Target, an archaeal Trm112 family protein: MKFRLLDVLVCPKCNGYPLVLLNYTTETIETQKKPRAVLCKKFCGMKGKSPSKVDLNDCETCLSIEVVAGELVCKSCGARYGIYKGVPSFLIG

Starting minibinder, 63 residues: GPSPELEDLRRIVENLAEHNTPKQAAFVLESILKRLSEPSEMFDPDSPEAEALKERVRRILAQ

Folding the sequences together gives this model.
Amino acid sequence: MKFRLLDVLVCPKCNGYPLVLLNYTTETIETQKKPRAVLCKKFCGMKGKSPSKVDLNDCETCLSIEVVAGELVCKSCGARYGIYKGVPSFLIG
Amino acid sequence: GPSPELEDLRRIVENLAEHNTPKQAAFVLESILKRLSEPSEMFDPDSPEAEALKERVRRILAQ
């Protein structure tokens, strides 16, 4: 899972935004893509802050990282969603 | 190579569809559909891959 998914994902229980990563682990991967602009629109999941406060070096680093385990947490309702083998599990019901 | 963002979104769409009803996943699926239609540095929203994923999401939501 890329950190950039946090720019898109809303809480499936309460529509809260953003979800935040806790207790996560990562792997570094090779990337050939160099960003020409800041990648996220609303929230930088890697830095935990507004995209206006990150630079292209942060985004290049972000592209080289895969989140392989951890939790997505909704700050609005407290719901927690596990990440297993790089895939979030949204068990909503 | 392939777009990592599109692949991540595809995996989430299939995980949501596997573990939940369309009504349960509607908020997240609608957010994903909106993101797939927006300009991006990581993928072309009009590419065949992006259009196929948008269609997949629309079909799930229509169930």
């Amino acid at each position: 899972m890329k950190f950039r998914l946090l720019d898109v994902l809303v809480c499936p229980k309460c529509n809260g935004y953003p979800l935040v990563l806790l207790n996560y682990t990562t792997e570094t991967i090779e990337t050939q893509k160099k960003p020409r602009a800041v990648l996220c629109k609303k929230f930088c999941g890697m830095k935990g802050k507004s995209p206006s406060k990150v630079d292209l070096n942060d985004c290049e680093t972000c592209l080289s990282i895969e989140v392989v385990a951890g939790e997505l947490v909704c700050k609005s309702c407290g719901a927690r969603y596990g990440i297993y083998k790089g895939v979030p599990s949204f068990l909503i019901g | 190579g392939p777009s990592p963002e599109l692949e991540d979104l595809r995996r989430i769409v299939e995980n949501l569809a596997e573990h939940n009803t369309p009504k349960q996943a509607a908020f997240v699926l609608e957010s994903i559909l909106k993101r797939l239609s927006e300009p991006s540095e990581m993928f072309d929203p009009d590419s065949p891959e992006a259009e196929a994923l948008k269609e997949r999401v629309r079909r799930i939501l229509a169930q």

The binder's first two helices and adjoining loops lay against a largely nonpolar site formed by target Leu5, Val8, Leu9, Pro12 and the loop from Val87 to Ile92. Target Arg4 and Lys41 added positive charge. All structures and binding outcomes described here were computed, and none was measured. Each trial mutated the best binder so far, called the parent sequence, and was compared with it.

The first trial changed isoleucine 32 to glutamate in the second helix, where it had no lasting target contact. Predicted affinity fell. The variant could not be placed reliably, and no lost contact explained why; a charge may have disturbed the binder's own packing.

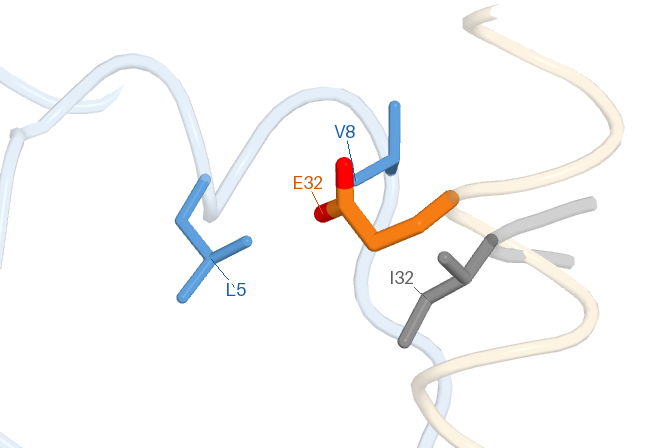
Isoleucine 32 to glutamate near target Leu5 and Val8, with the old side chain gray, the new one orange and target residues blue. Throughout, dashed lines are the polar contacts of just the one model drawn; the text goes by what most predictions agree on, which may be fewer bonds.

The second trial changed asparagine 15 to leucine, removing a first-helix amide that hydrogen-bonded to the backbone of target Phe90. The variant was inferior by the score. Its placement was uncertain, perhaps because leucine's side chain cannot hydrogen-bond.

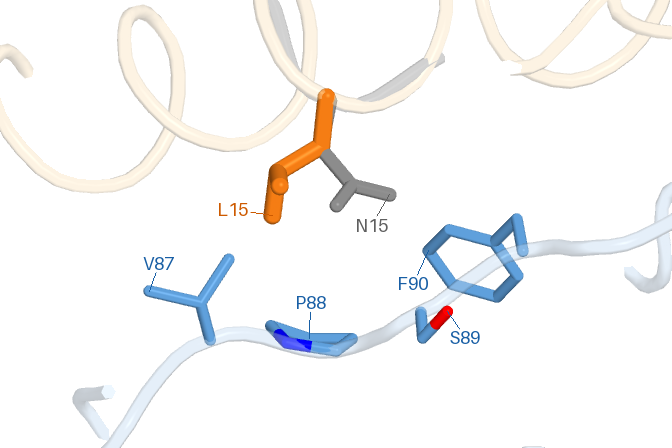
Asparagine 15 to leucine, overlaid on the parent's pose, with target Val87 to Phe90.

Next came aspartate 8 to glutamate. This first-helix aspartate touched target Met1 and Leu5, hydrogen-bonded to the target's Lys2 backbone and lay near the like-charged target Glu66. Predicted affinity dropped, and no dependable binding mode emerged. Since the charge was unchanged, the extra length probably fitted poorly.

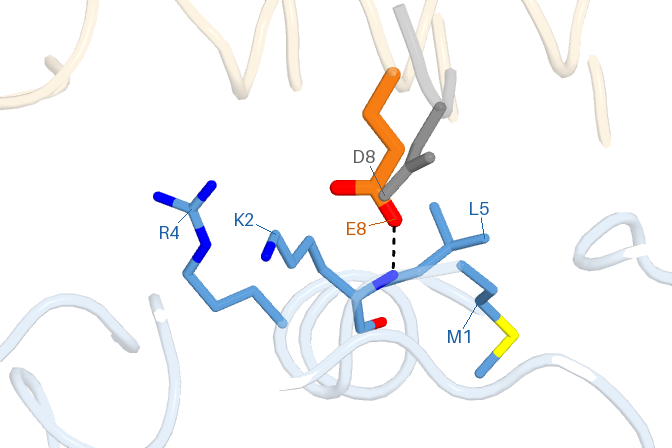
Aspartate 8 to glutamate with target Met1, Lys2, Arg4 and Leu5.

The fourth trial combined asparagine 20 to leucine, alanine 25 to tryptophan, glutamate 38 to aspartate and serine 40 to valine. Binder Asn20 hydrogen-bonded to the backbone at target Phe90 and Ile92, Ala25 grazed target Ile92, Glu38 formed a salt bridge with target Lys41, and Ser40 had no regular partner. The combination scored below the parent sequence and lacked a trustworthy pose. Lost hydrogen bonds or tryptophan's bulk could have contributed, but neither was tested alone.

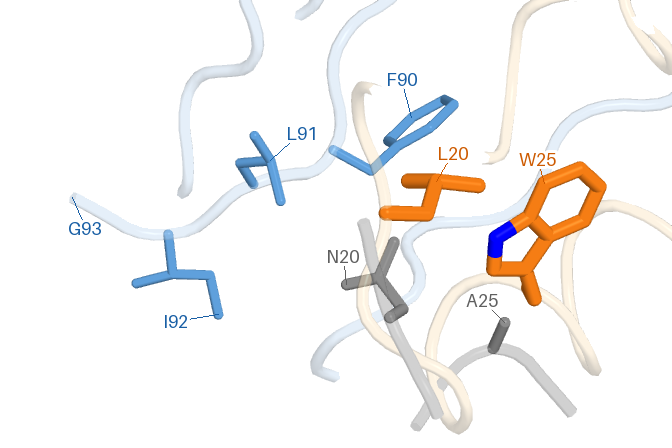
Asparagine 20 to leucine and alanine 25 to tryptophan with target Phe90 to Gly93.

The fifth trial changed histidine 19 to asparagine at the end of the first helix, where the ring only brushed target Phe90. Predicted affinity rose, and this became the parent sequence. The asparagine rested against target Leu91, while binder Phe27 gained contact with target Pro12. The smaller side chain may have let the helices settle closer to the target.

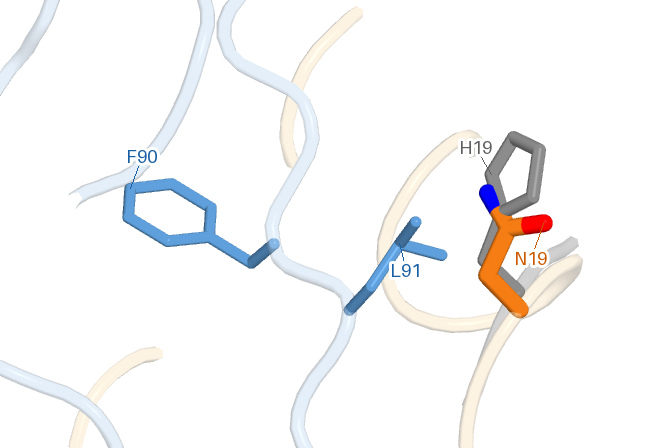
Histidine 19 to asparagine with target Phe90 and Leu91.

The sixth trial tested methionine 42 to glutamine, at a loop position touching target Arg4 and Leu39. By the score, it was inferior. Glutamine kept only the Leu39 contact, binder Asp8 lost its backbone hydrogen bond, and binder Arg35 approached the positive target Arg4 and Lys41. A neutral amide apparently offered too little to replace methionine's contact with the arginine.

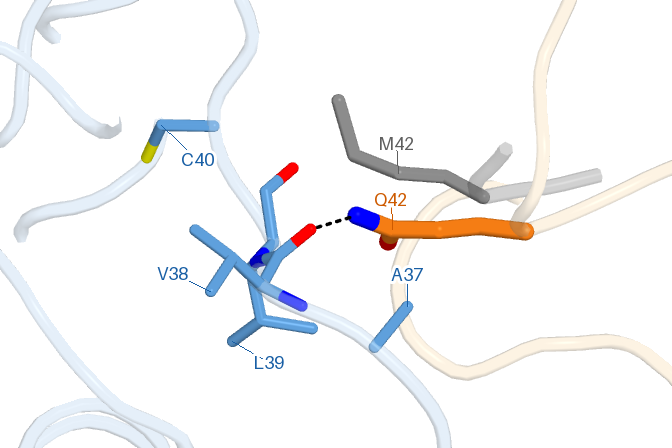
Methionine 42 to glutamine, with the old binder overlaid on the new pose, beside target Ala37 to Cys40.

The seventh trial made the mutations asparagine 15 to aspartate, glutamine 24 to glutamate, phenylalanine 27 to serine and alanine 62 to glutamate. Binder Asn15 bonded to the target's Phe90 backbone, Gln24 touched target Ile92, Phe27 covered target Pro12 through Asn15, and Ala62 lay off the interface. Predicted affinity declined. The complex was poorly defined; losing the aromatic ring was one possible cause among several.

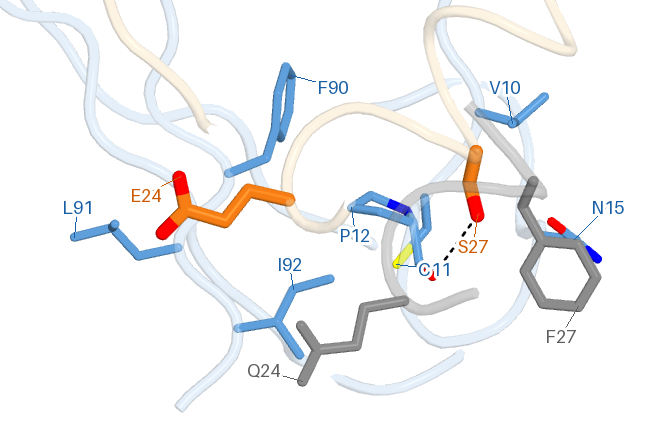
Phenylalanine 27 to serine and glutamine 24 to glutamate with target Pro12, Asn15, Phe90 and Ile92.

In the eighth trial, the mutation was glutamate 38 to tyrosine, at a loop residue that now only skimmed target Lys41. The result was inferior by the score, with no reliable pose. Even a loose attraction between the acid and the lysine may have been useful.

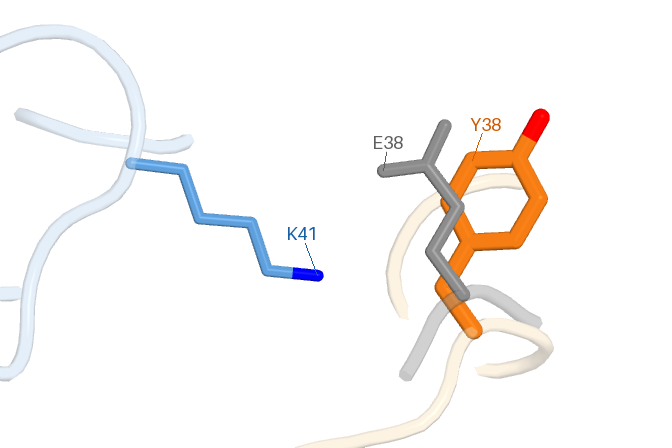
Glutamate 38 to tyrosine with target Lys41.

The ninth trial changed methionine 42 to glutamate, again at the residue touching target Arg4 and Leu39. Predicted affinity rose sharply, and the mutation was carried forward. Glutamate kept the Leu39 contact and formed a salt bridge with target Arg4, although binder Asn20 lost its hold on target Ile92. Because the similarly sized glutamine had lowered the score, negative charge was the likely advantage.

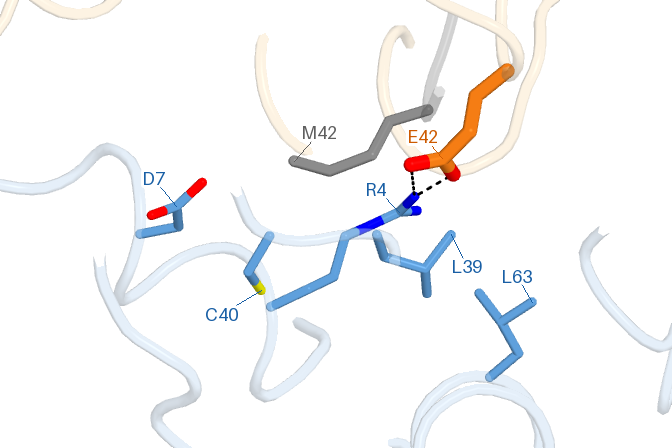
Methionine 42 to glutamate with target Arg4, Leu39 and Leu63.

The tenth trial changed valine 28 to proline within the second helix, against target Val10 and Pro12. Predicted affinity fell steeply. Proline kept both contacts, while binder Ile12 gained target Leu5 and binder Arg11 lost target Val87. Proline cannot donate a backbone hydrogen bond, so it may have strained the helix.

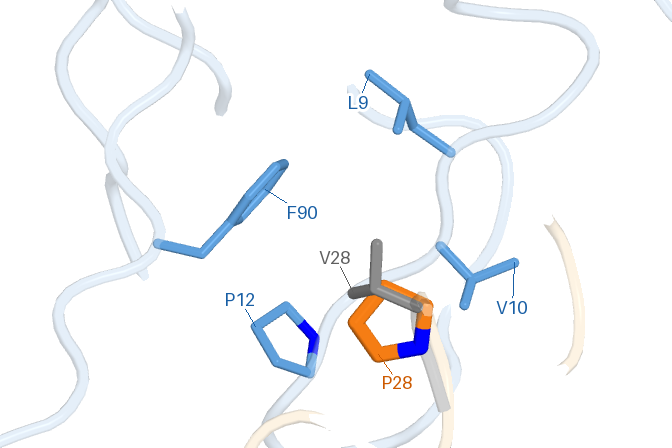
Valine 28 to proline with target Leu9, Val10, Pro12 and Phe90.

The eleventh trial joined isoleucine 12 to leucine, asparagine 19 to aspartate, phenylalanine 27 to aspartate and glutamate 41 to aspartate. The first three old residues touched target Pro88, Leu91 and the Pro12 loop, respectively, and the fourth brushed target Arg36 and Ala37. This variant was far inferior by the score and could not be positioned with confidence. Small acids probably suited the nonpolar surfaces badly, though no mutation was isolated.

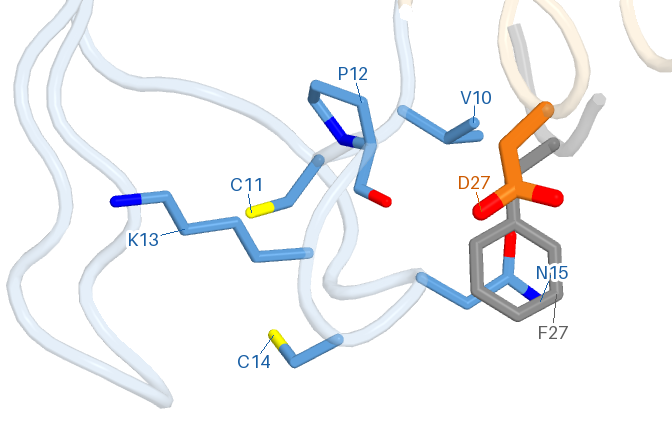
Phenylalanine 27 to aspartate with target Val10 to Asn15.

The twelfth trial was glutamate 5 to histidine, at a first-helix residue lying against target Arg4. Predicted affinity held about level, and the parent sequence was retained. Histidine preserved the contact and hydrogen-bonded to the arginine, which may have offset losing the negative charge.

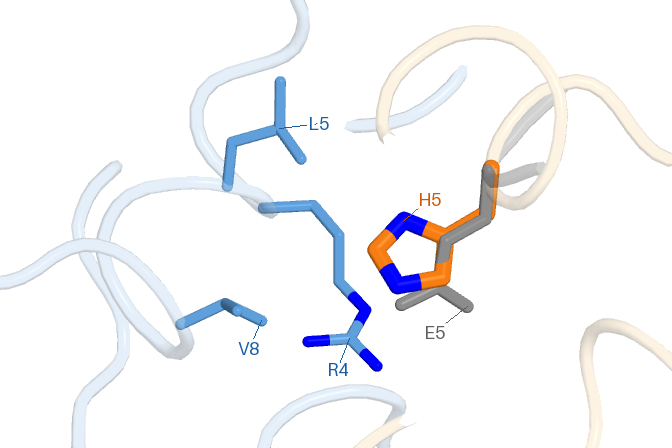
Glutamate 5 to histidine with target Arg4, Leu5 and Val8.

The thirteenth trial introduced asparagine 15 to serine, valine 28 to alanine, arginine 35 to methionine and glutamate 38 to valine. In order, the old residues touched target Val87, Val10 and Pro12, and Val8, and formed a salt bridge with target Lys41. A large fall in predicted affinity followed. The binding mode was unresolved, possibly reflecting reduced packing together with the missing salt bridge.

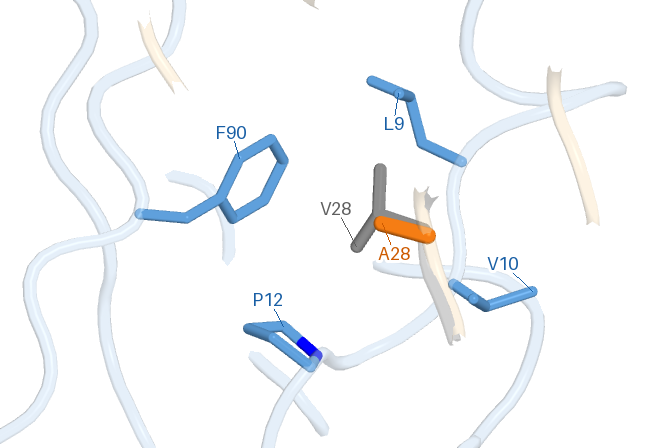
Valine 28 to alanine, overlaid on the parent's pose, with target Leu9, Val10, Pro12 and Phe90.

The fourteenth trial made four second-helix mutations: glutamine 24 to glutamate, phenylalanine 27 to histidine, lysine 34 to glutamate and arginine 35 to histidine. Binder Gln24 touched target Ile92, Phe27 covered target Pro12 through Asn15, Lys34 had no steady partner, and Arg35 leaned on target Val8. Superior by the score, this became the parent sequence. Binder Glu24 kept its contact, His27 still met target Pro12 and Asn15, and Glu34 remained free. Binder His35 retained target Val8 and hydrogen-bonded to target Arg4, whose salt bridge with binder Glu42 disappeared. Less positive charge near a basic patch plausibly helped, but the credit could not be divided.

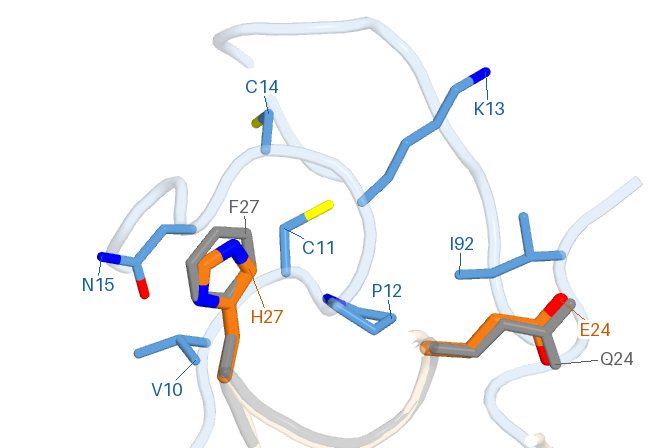
Phenylalanine 27 to histidine and glutamine 24 to glutamate with target Val10 to Asn15 and Ile92.

The fifteenth trial changed glutamate 5 to lysine. The glutamate now touched target Leu5 and formed a salt bridge with target Arg4. Predicted affinity plunged, leaving no credible pose. Histidine had been tolerated here in an earlier parent sequence, suggesting that repulsion from the arginine mattered more than losing the acid.

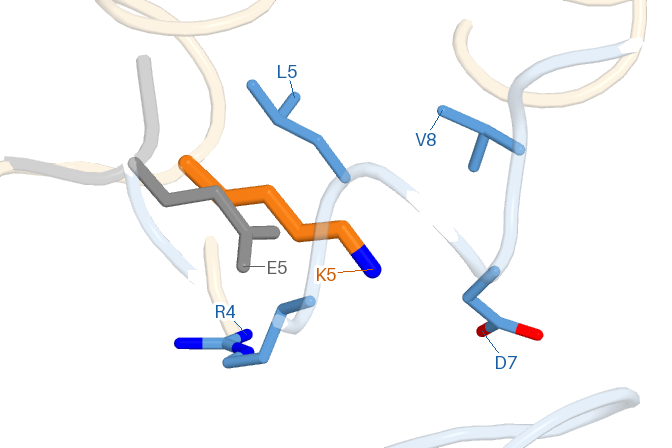
Glutamate 5 to lysine with target Arg4, Leu5, Asp7 and Val8.

The sixteenth trial changed asparagine 20 to glutamine, at the loop residue hydrogen-bonded to the target's Phe90 backbone. It was inferior by the score. Glutamine kept that bond and added contact with target Phe90 and Leu91, so the contacts did not explain the decline.

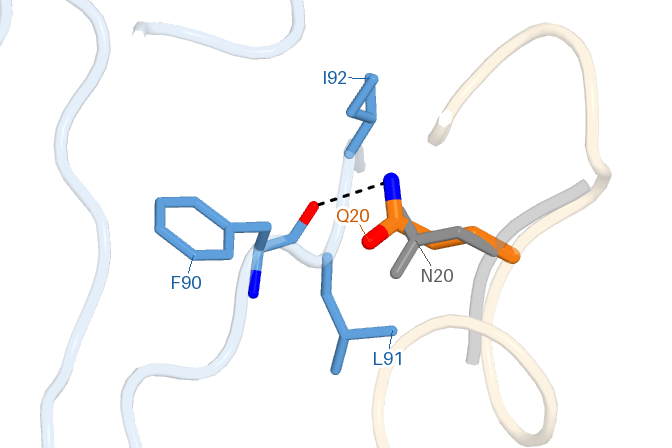
Asparagine 20 to glutamine with target Phe90, Leu91 and Ile92.

The best design came from the fourteenth trial and carried Asn19, Glu24, His27, Glu34, His35 and Glu42. It had a confidently modelled interface and far higher predicted affinity than the start.

Final sequence: GPSPELEDLRRIVENLAENNTPKEAAHVLESILEHLSEPSEEFDPDSPEAEALKERVRRILAQ

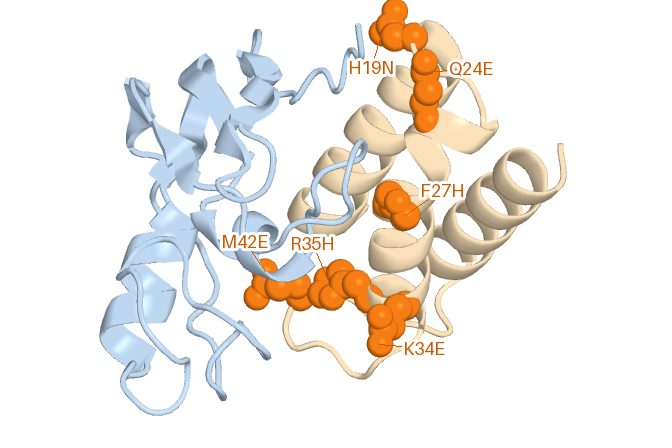
The final complex, target pale blue and binder pale orange, with side chains that differ from the start as orange spheres.

For this target, the predictions favored acidic or hydrogen-bonding side chains around target Arg4 and Lys41: glutamate or histidine at binder position 5, glutamate at 38 and 42, and, as part of a combination, histidine at 35. Nonpolar binder Leu9, Ile12, Leu16 and Val28 covered the hydrophobic center, with a ring at 27 against target Pro12. Along the target's Val87 to Ile92 loop, asparagine was preferred at binder positions 15, 19 and 20. The predictions disfavored positive charge facing target Arg4, proline at binder position 28, charge at 32, tyrosine at 38, and lengthening binder Asp8 or Asn20.